Mutational analysis of an antibody Fv against an Emcibacter DUF1330 protein

The antibody Fv covers a largely helical surface of the DUF1330 domain-containing protein from Emcibacter, where methionines and other nonpolar residues lie among acidic side chains and occasional arginines. All structures and outcomes described here are computed predictions, and none is confirmed by experiment.

Target sequence: MYVFPTDKQIEEFTARDPDLPMLMVNLVRFRENAFYPDGSRFTPCSGQTAFEERYAGPASQIAEAMGARLVIGEAVRQIFVGPEDEKWHRFYLLYYPETRIFLDLLVMPEFLDLSVHRTAGSLDARMIICDGPDVPNGLIKDFRP

Starting Fv: VH: EVQLQESGPSLVKPSQTLSLTCSVTGDSITSISWSWIRKFPGNKLEYMGYIGSSGSTYYHPSLKSRISITRDTSKNQYYLQLNSVTTEDTATYYCASSGFSVWGAGTTVTVSS VL: DIVLTQSPATLSVTPGDSVSLSCRASQSVYGLLHWYQQKSHESPRLLIKYASTLESGIPSRFSGSGSGTDFTLSINSVETEDFGMYFCQQSRSSSLTFGGGTKLEIK

Here is the predicted structure of the unmutated complex.
């Protein structure tokens, strides 16, 4: 189960040219019930509510104000090819016009305060970085998300 | 409902340490970041710093050598300590939640002999 | 530090007038610019966050616009309860800064 990057993954990312555009592929598997640290006073809720309403909603307001945008978000229906026990609930594709936006976001107190909800709602996650749109001509049939 | 209330002395002598308390009700002090802001005579607002959910702190560089923000999670309070005050530290001091959506009522502190 | 310059310093209007208040940043803050109202003897009140998002409970006659360095708070048909100080604030930098304020006063 993976929810946070390792120190090596962070180190590699911080070496990236901050002016490069970035697409981020997200897969999320929600907990059935959100799991908050001891001493938390947050109202009990589902993992999906914690992740999508308490974290992603407010986090997207900040990111959009910085110029990032949600390209597409969809419920995952089926893993057609993959391990049979692999399970995902949500897919998100995010676009950052500059990598700097995500770097700035990672150190903002208001964004960091939301991370407790992401952690409480997430059983498993993938965050996969791409350099930007690069669709081979042989695969394009005027696909627009 | 989240509420914040500042408390502490209204008068502090120059060169002394200003100590203020913010009492928080309606939320845990460890759930978000909490800030101190001050407003000088003449309506200038200055951000002073915050204490984060993990207990890590940020201080504005202009105050870094003199400021300390701490907390007591058992009392659900956080604190401002400003050392070596001068008359230029006379201001109304506010505590506020992350994103500044909720503010305390403010407490006026005069630095005078 | 990112300097926020508000203009005008004072704006005298009659209730019913529509007005615009300006905030200019010394460098881009993206859309991370927020507006507050402070009436006499009260704490600041958040009106608009992220340049254009109206806070819950704030009347719809308030609106915000802008990105980068130039931002505007608009009040469509000023009411008597709107008189007071208005501040902008940026949150791009951890060294958060406020503008010098615009006083909205009755003519």
């Amino acid at each position: 189960m993976y929810v946070f990057p390792t120190d090596k993954q962070i180190e590699e990312f911080t070496a990236r040219d901050p002016d490069l555009p970035m697409l981020m592929v997200n897969l999320v598997r929600f907990r059935e019930n959100a799991f908050y640290p001891d001493g938390s006073r947050f109202t009990p809720c589902s993992g999906q509510t914690a992740f999508e309403e308490r974290y992603a909603g407010p986090a997207s307001q900040i990111a959009e104000a910085m110029g990032a945008r949600l390209v597409i978000g969809e419920a995952v229906r089926q893993i057609f090819v993959g391990p049979e026990d692999e399970k995902w609930h949500r897919f998100y594709l995010l676009y950052y016009p500059e990598t700097r936006i995500f770097l700035d976001l990672l150190v903002m107190p208001e964004f960091l305060d939301l991370s407790v909800h992401r952690t409480a709602g997430s059983l498993d996650a993938r965050m996969i970085i791409c350099d930007g749109p690069d669709v081979p001509n042989g695969l394009i049939k005027d696909f627009r998300p | 409902e989240v509420q914040l209330q500042e408390s502490g002395p209204s008068l502090v002598k120059p060169s002394q340490t200003l100590s203020l308390t913010c009492s928080v009700t309606g939320d845990s002090i460890t759930s978000i970041s909490w800030s101190w802001i001050r407003k000088f005579p003449g309506n200038k607002l200055e951000y002073m710093g915050y204490i984060g959910s993990s207990g890590s702190t940020y201080y504005h560089p202009s105050l870094k050598s003199r400021i300390s923000i701490t907390r007591d999670t058992s009392k659900n309070q956080y604190y401002l300590q400003l050392n070596s005050v001068t008359t230029e530290d006379t201001a109304t001091y506010y505590c506020a939640s992350s994103g500044f959506s909720v503010w305390g009522a403010g407490t006026t502190v005069t630095v005078s002999s | 530090d990112i300097v926020l310059t508000q203009s005008p310093a004072t704006l005298s209007v009659t209730p019913g007038d529509s007005v615009s208040l300006s905030c200019r940043a010394s460098q881009s803050v993206y859309g991370l610019l927020h507006w507050y109202q402070q009436k006499s003897h009260e704490s600041p009140r958040l009106l608009i966050k992220y340049a254009s998002t109206l806070e819950s409970g704030i009347p719809s006659r308030f609106s915000g616009s802008g990105s980068g360095t130039d931002f505007t708070l608009s009040i469509n048909s000023v009411e008597t309860e709107d008189f007071g100080m208005y501040f902008c604030q940026q949150s791009r930098s951890s060294s958060l800064t406020f503008g010098g304020g615009t006083k909205l006063e009755i003519k």

Numbering is sequential along each chain. Antibody residues are marked heavy or light, and unmarked residues belong to the target. Each trial mutates the parent sequence, meaning the best design so far.

The first trial combines light G31F and light Y50L. Light Gly31 makes a backbone-to-backbone hydrogen bond with Ala65, while light Tyr50 rests against Gln61, Ile62 and Ala65 and hydrogen-bonds to Glu110. The modelled interface deteriorates sharply. No reliable pose emerges, so crowding at light position 31 and removal of the tyrosine ring both remain possible causes.

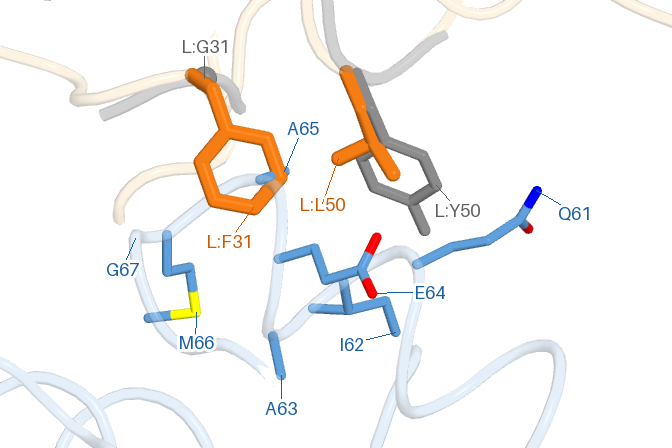
Light G31F and light Y50L overlaid on the parent pose beside Gln61 to Gly67, with old side chains gray, new ones orange and target residues blue. Dashes in these pictures mark polar contacts in a single prediction; the text goes by what most predictions agree on, which may be fewer bonds.

Trial 2 introduces heavy F100L, light G31K and light L32M. Heavy Phe100 has no stable target contact, light Gly31 bonds to Ala65, and light Leu32 lies against Met66 and Met108. The result is a predicted gain, and all three mutations enter the parent sequence. Light Lys31 keeps the backbone bond, both new light side chains pack against Ala65, and heavy Leu100 still makes no lasting contact. Nearby, light Arg92 reaches Met66, while light Tyr30 loses a hydrogen bond to Asp104. Fuller coverage of Ala65 and Met66 plausibly explains the gain, although no mutation is isolated.

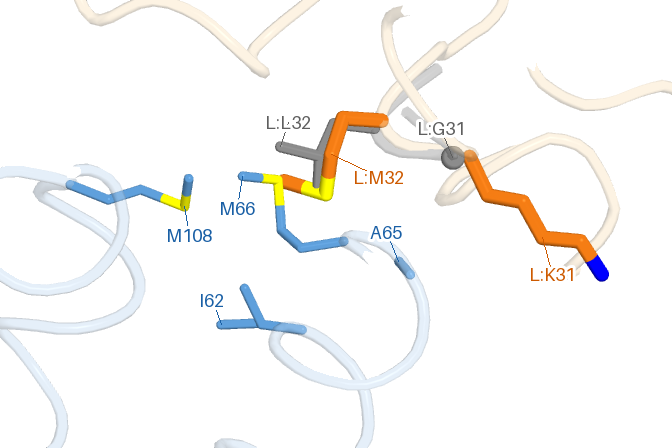
Light G31K and light L32M with Ile62, Ala65, Met66 and Met108.

In trial 3, light Y50F removes the hydroxyl that bonds to Glu110, and light S91E replaces a serine that grazes Met108 and Glu110. The pair is expected to reduce affinity greatly. The Fv cannot be placed with confidence, but repulsion between the new glutamate and Glu110 is a reasonable suspicion.

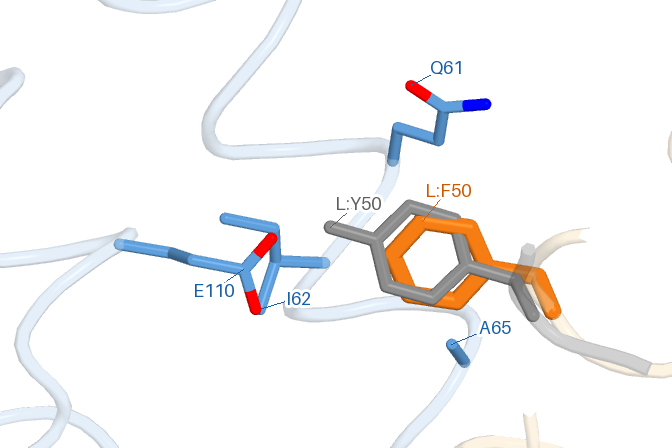
Light Y50F overlaid on the parent pose near Gln61, Ile62, Ala65 and Glu110.

Trial 4 pairs the same light Y50F with heavy I32V, which shortens a side chain resting on Asp113. The modelled interface is essentially unchanged, and the parent sequence is retained. Heavy Val32 still meets Asp113, and light Phe50 keeps Ile62 and Ala65 while losing Gln61 and the Glu110 bond. The hydroxyl thus seems dispensable, which points to light S91E in the preceding trial.

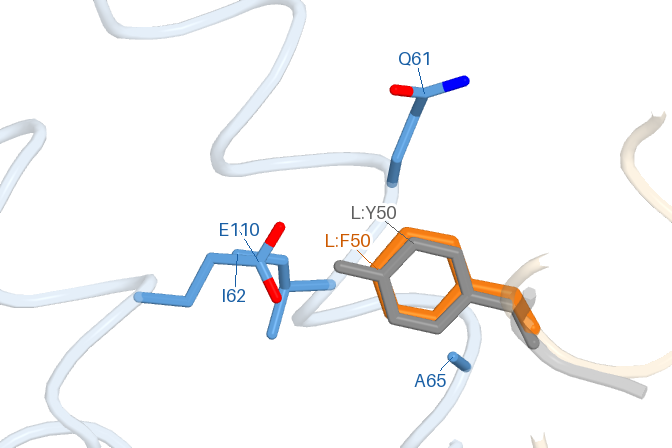
Light Y50F with Gln61, Ile62, Ala65 and Glu110.

Trial 5 tests heavy S28K and heavy Y50R, where the serine brushes Arg41 and the tyrosine lies on Pro109. A large predicted loss follows. Heavy Lys28 packs against Arg41 and heavy Arg50 still meets Pro109, so the contacts alone do not explain it. The lysine may repel Arg41, and arginine may suit the proline less well than an aromatic face does.

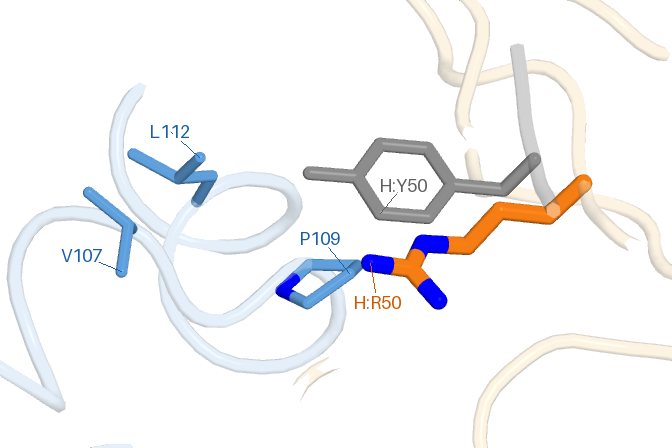
Heavy Y50R beside Val107, Pro109 and Leu112.

Trial 6 exchanges basic residues through light K31R and light R92K. Light Lys31 sits on Ala65, while light Arg92 touches Met66 and forms a salt bridge with Asp104, close to the like charge of Arg100. The modelled interface deteriorates. Yet the packing and salt bridge persist, and light Arg31 adds a hydrogen bond to the Glu64 backbone, leaving the cause unclear.

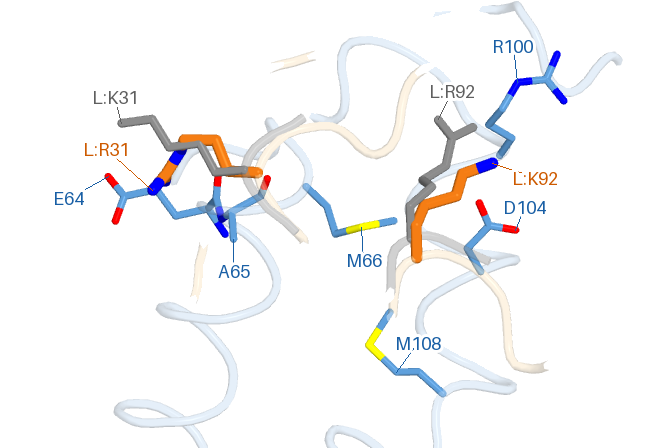
Light K31R and light R92K with Glu64, Ala65, Met66, Arg100 and Asp104.

In trial 7, heavy S53P replaces a serine at the fringe of Asp113, and light K31G removes the lysine side chain lying on Ala65. These mutations are expected to reduce affinity. The proline remains marginal, and the glycine keeps only the backbone bond, although heavy Tyr50 gains a bond to the Val107 backbone. Lost packing on Ala65 would fit trial 2, but the proline may also strain its loop.

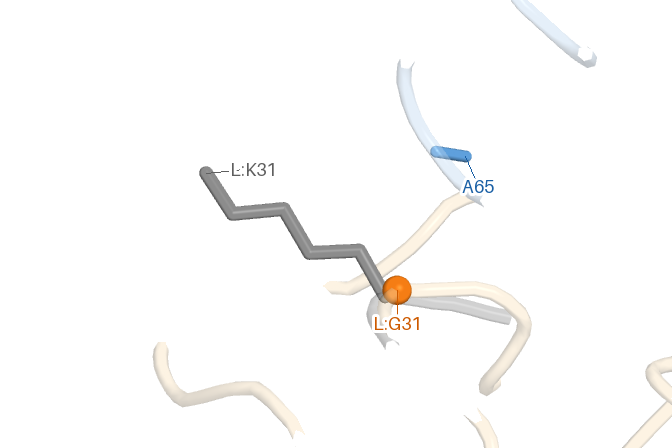
Light K31G next to Ala65.

Trial 8 combines heavy G99F, at a glycine just reaching Glu110, with light Y50F, at the tyrosine bonded to that same glutamate. The predicted loss is large. Heavy Phe99 presses on Glu110, and light Phe50 covers Gln61, Ile62 and Ala65 without the hydrogen bond. Since light Y50F is tolerated in trial 4, the likelier cause is a bulky nonpolar ring against a carboxylate deprived of a polar partner.

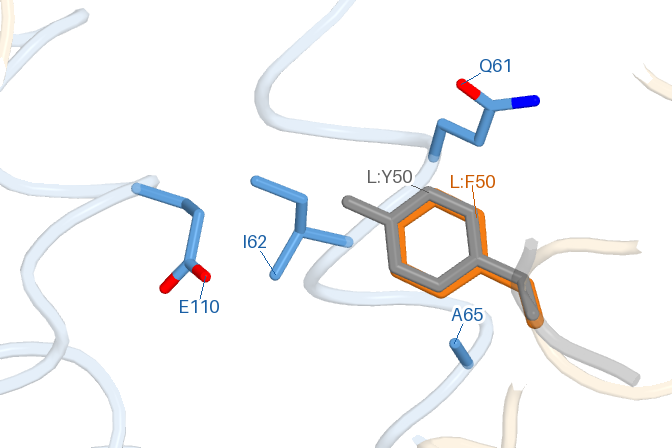
Light Y50F shown among Gln61, Ile62, Ala65 and Glu110.

Trial 9 brings together heavy D27M, light Y50N and light R92D. Heavy Asp27 forms a salt bridge with Arg41, light Tyr50 covers the helix around Ile62, and light Arg92 pairs with Asp104. The modelled interface deteriorates severely, and no dependable pose is found. Removing two salt bridges and an aromatic ring, while putting an acid near Asp104, offers several inseparable explanations.

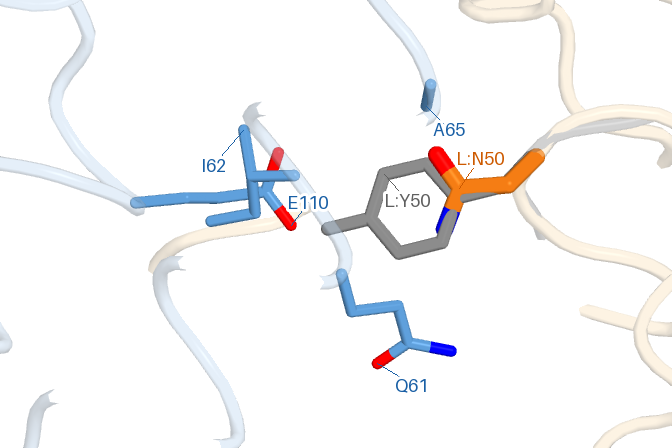
Light Y50N superimposed on the parent pose with Gln61, Ile62, Ala65 and Glu110.

In trial 10, light K31R and light R92I replace the lysine on Ala65 and the arginine paired with Asp104. This is expected to reduce affinity substantially, and the pose becomes uncertain. Trial 6 differs only in having lysine at light position 92 and suffers less, suggesting that positive charge matters there.

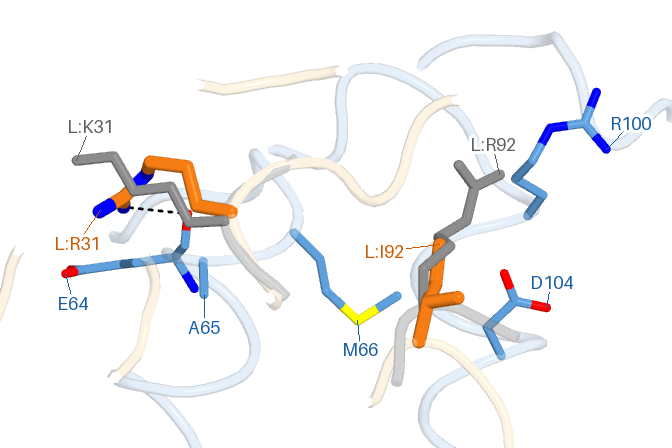
Light K31R and light R92I near Glu64, Ala65, Met66, Arg100 and Asp104.

Trial 11 introduces light S91R and light S94L. The first serine skims Met108 and Glu110, and the second has no consistent contact. The modelled interface improves, and both mutations are carried forward. Light Arg91 forms a salt bridge with Glu110, and light Leu94 settles against Val107. Either may contribute, and the charge pairing agrees with the suspected repulsion in trial 3.

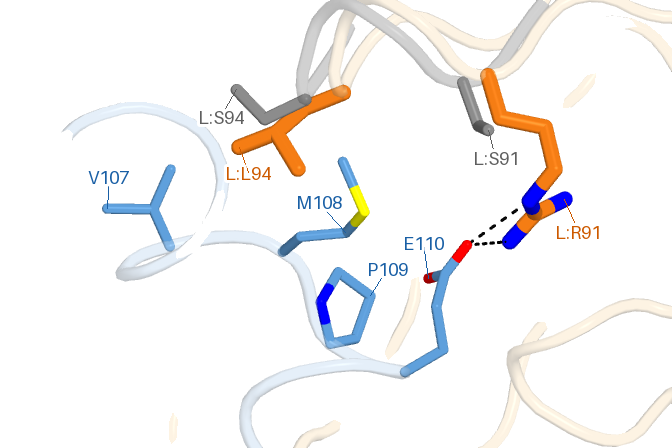
Light S91R and light S94L with Val107, Met108, Pro109 and Glu110.

Trial 12 tests heavy I32L, light Y30F and light K31L, whose parent residues lie against Asp113, Met66 and Ala65, respectively. The outcome is a large predicted loss. All these contacts survive, and heavy Tyr50 gains a bond to the Val107 backbone, so the contacts give no explanation.

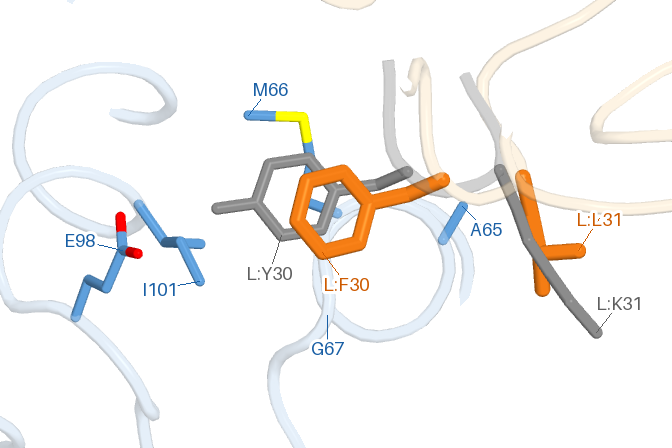
Light Y30F and light K31L with Ala65, Met66, Gly67, Glu98 and Ile101.

In trial 13, light V29I and light S95P alter residues without persistent target contacts. They are expected to enhance affinity, and both join the parent sequence. Light Ile29 only brushes Ala65, and light Pro95 makes no stable contact. Elsewhere, heavy Ser33 meets Pro109 and heavy Tyr50 gains Leu112 and the Val107 backbone bond, while light Met32 leaves Met108. An indirect effect on loop shape or Fv seating seems likely. The Val107 bond alone is no guarantee, since it also accompanies the predicted losses in trials 7 and 12.

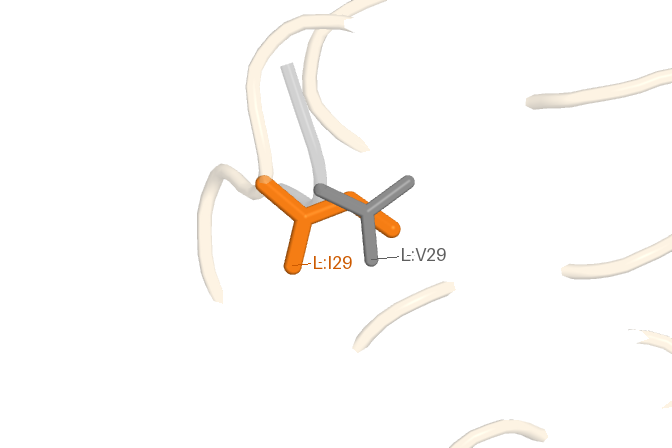
Light V29I, with no target residue near enough to be drawn.

Trial 14 combines heavy S28A, at a serine now resting on Arg41, with light L96R, at a leucine lying against Met108. The modelled interface deteriorates markedly. The alanine scarcely reaches Arg41, and the arginine trades Met108 for a salt bridge with Glu110. Light Met32 regains Met108, but the heavy-chain contacts gained in trial 13 disappear. A further arginine directed at Glu110 may shift the Fv at the expense of packing.

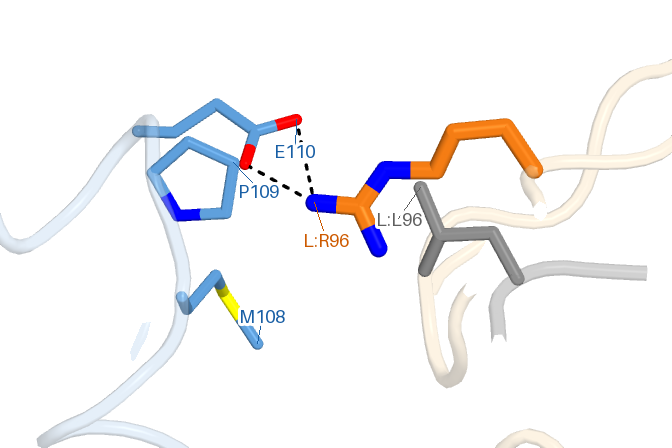
Light L96R beside Met108, Pro109 and Glu110.

The best design is therefore that of trial 13, a large predicted gain over the start with a confidently modelled interface. It carries heavy F100L and light V29I, G31K, L32M, S91R, S94L and S95P.

Final Fv: VH: EVQLQESGPSLVKPSQTLSLTCSVTGDSITSISWSWIRKFPGNKLEYMGYIGSSGSTYYHPSLKSRISITRDTSKNQYYLQLNSVTTEDTATYYCASSGLSVWGAGTTVTVSS VL: DIVLTQSPATLSVTPGDSVSLSCRASQSIYKMLHWYQQKSHESPRLLIKYASTLESGIPSRFSGSGSGTDFTLSINSVETEDFGMYFCQQRRSLPLTFGGGTKLEIK

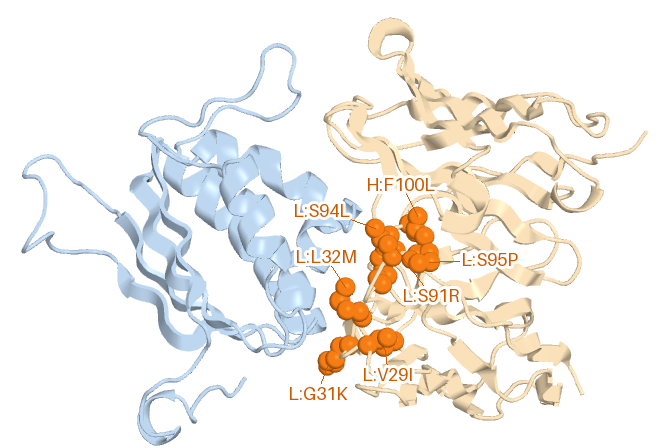
The whole final complex, with the target pale blue, the Fv pale orange and side chains that differ from the start as orange spheres.

Against this target, the predictions favor polar partners for the acidic residues: light Arg91 for Glu110, light Arg92 for Asp104, light Tyr30 for Glu98, and heavy Ser33 and heavy Ser98 for Asp113, although these serines are never varied. They also favor covering the nonpolar surface, with light Lys31 and light Met32 around Ala65 and Met66, and leucines at light positions 94 and 96 over Val107 and Met108. Position 50 appears to want an aromatic ring in both chains, facing Pro109 from the heavy chain and Ala65 from the light, while light Ile29 and light Pro95 may help indirectly. Because mutations are tested in groups, the cautions are inferences: the predictions disfavor acids facing Asp104 or Glu110, nonpolar bulk against Glu110, and arginine in place of the residues that cover Pro109 and Met108.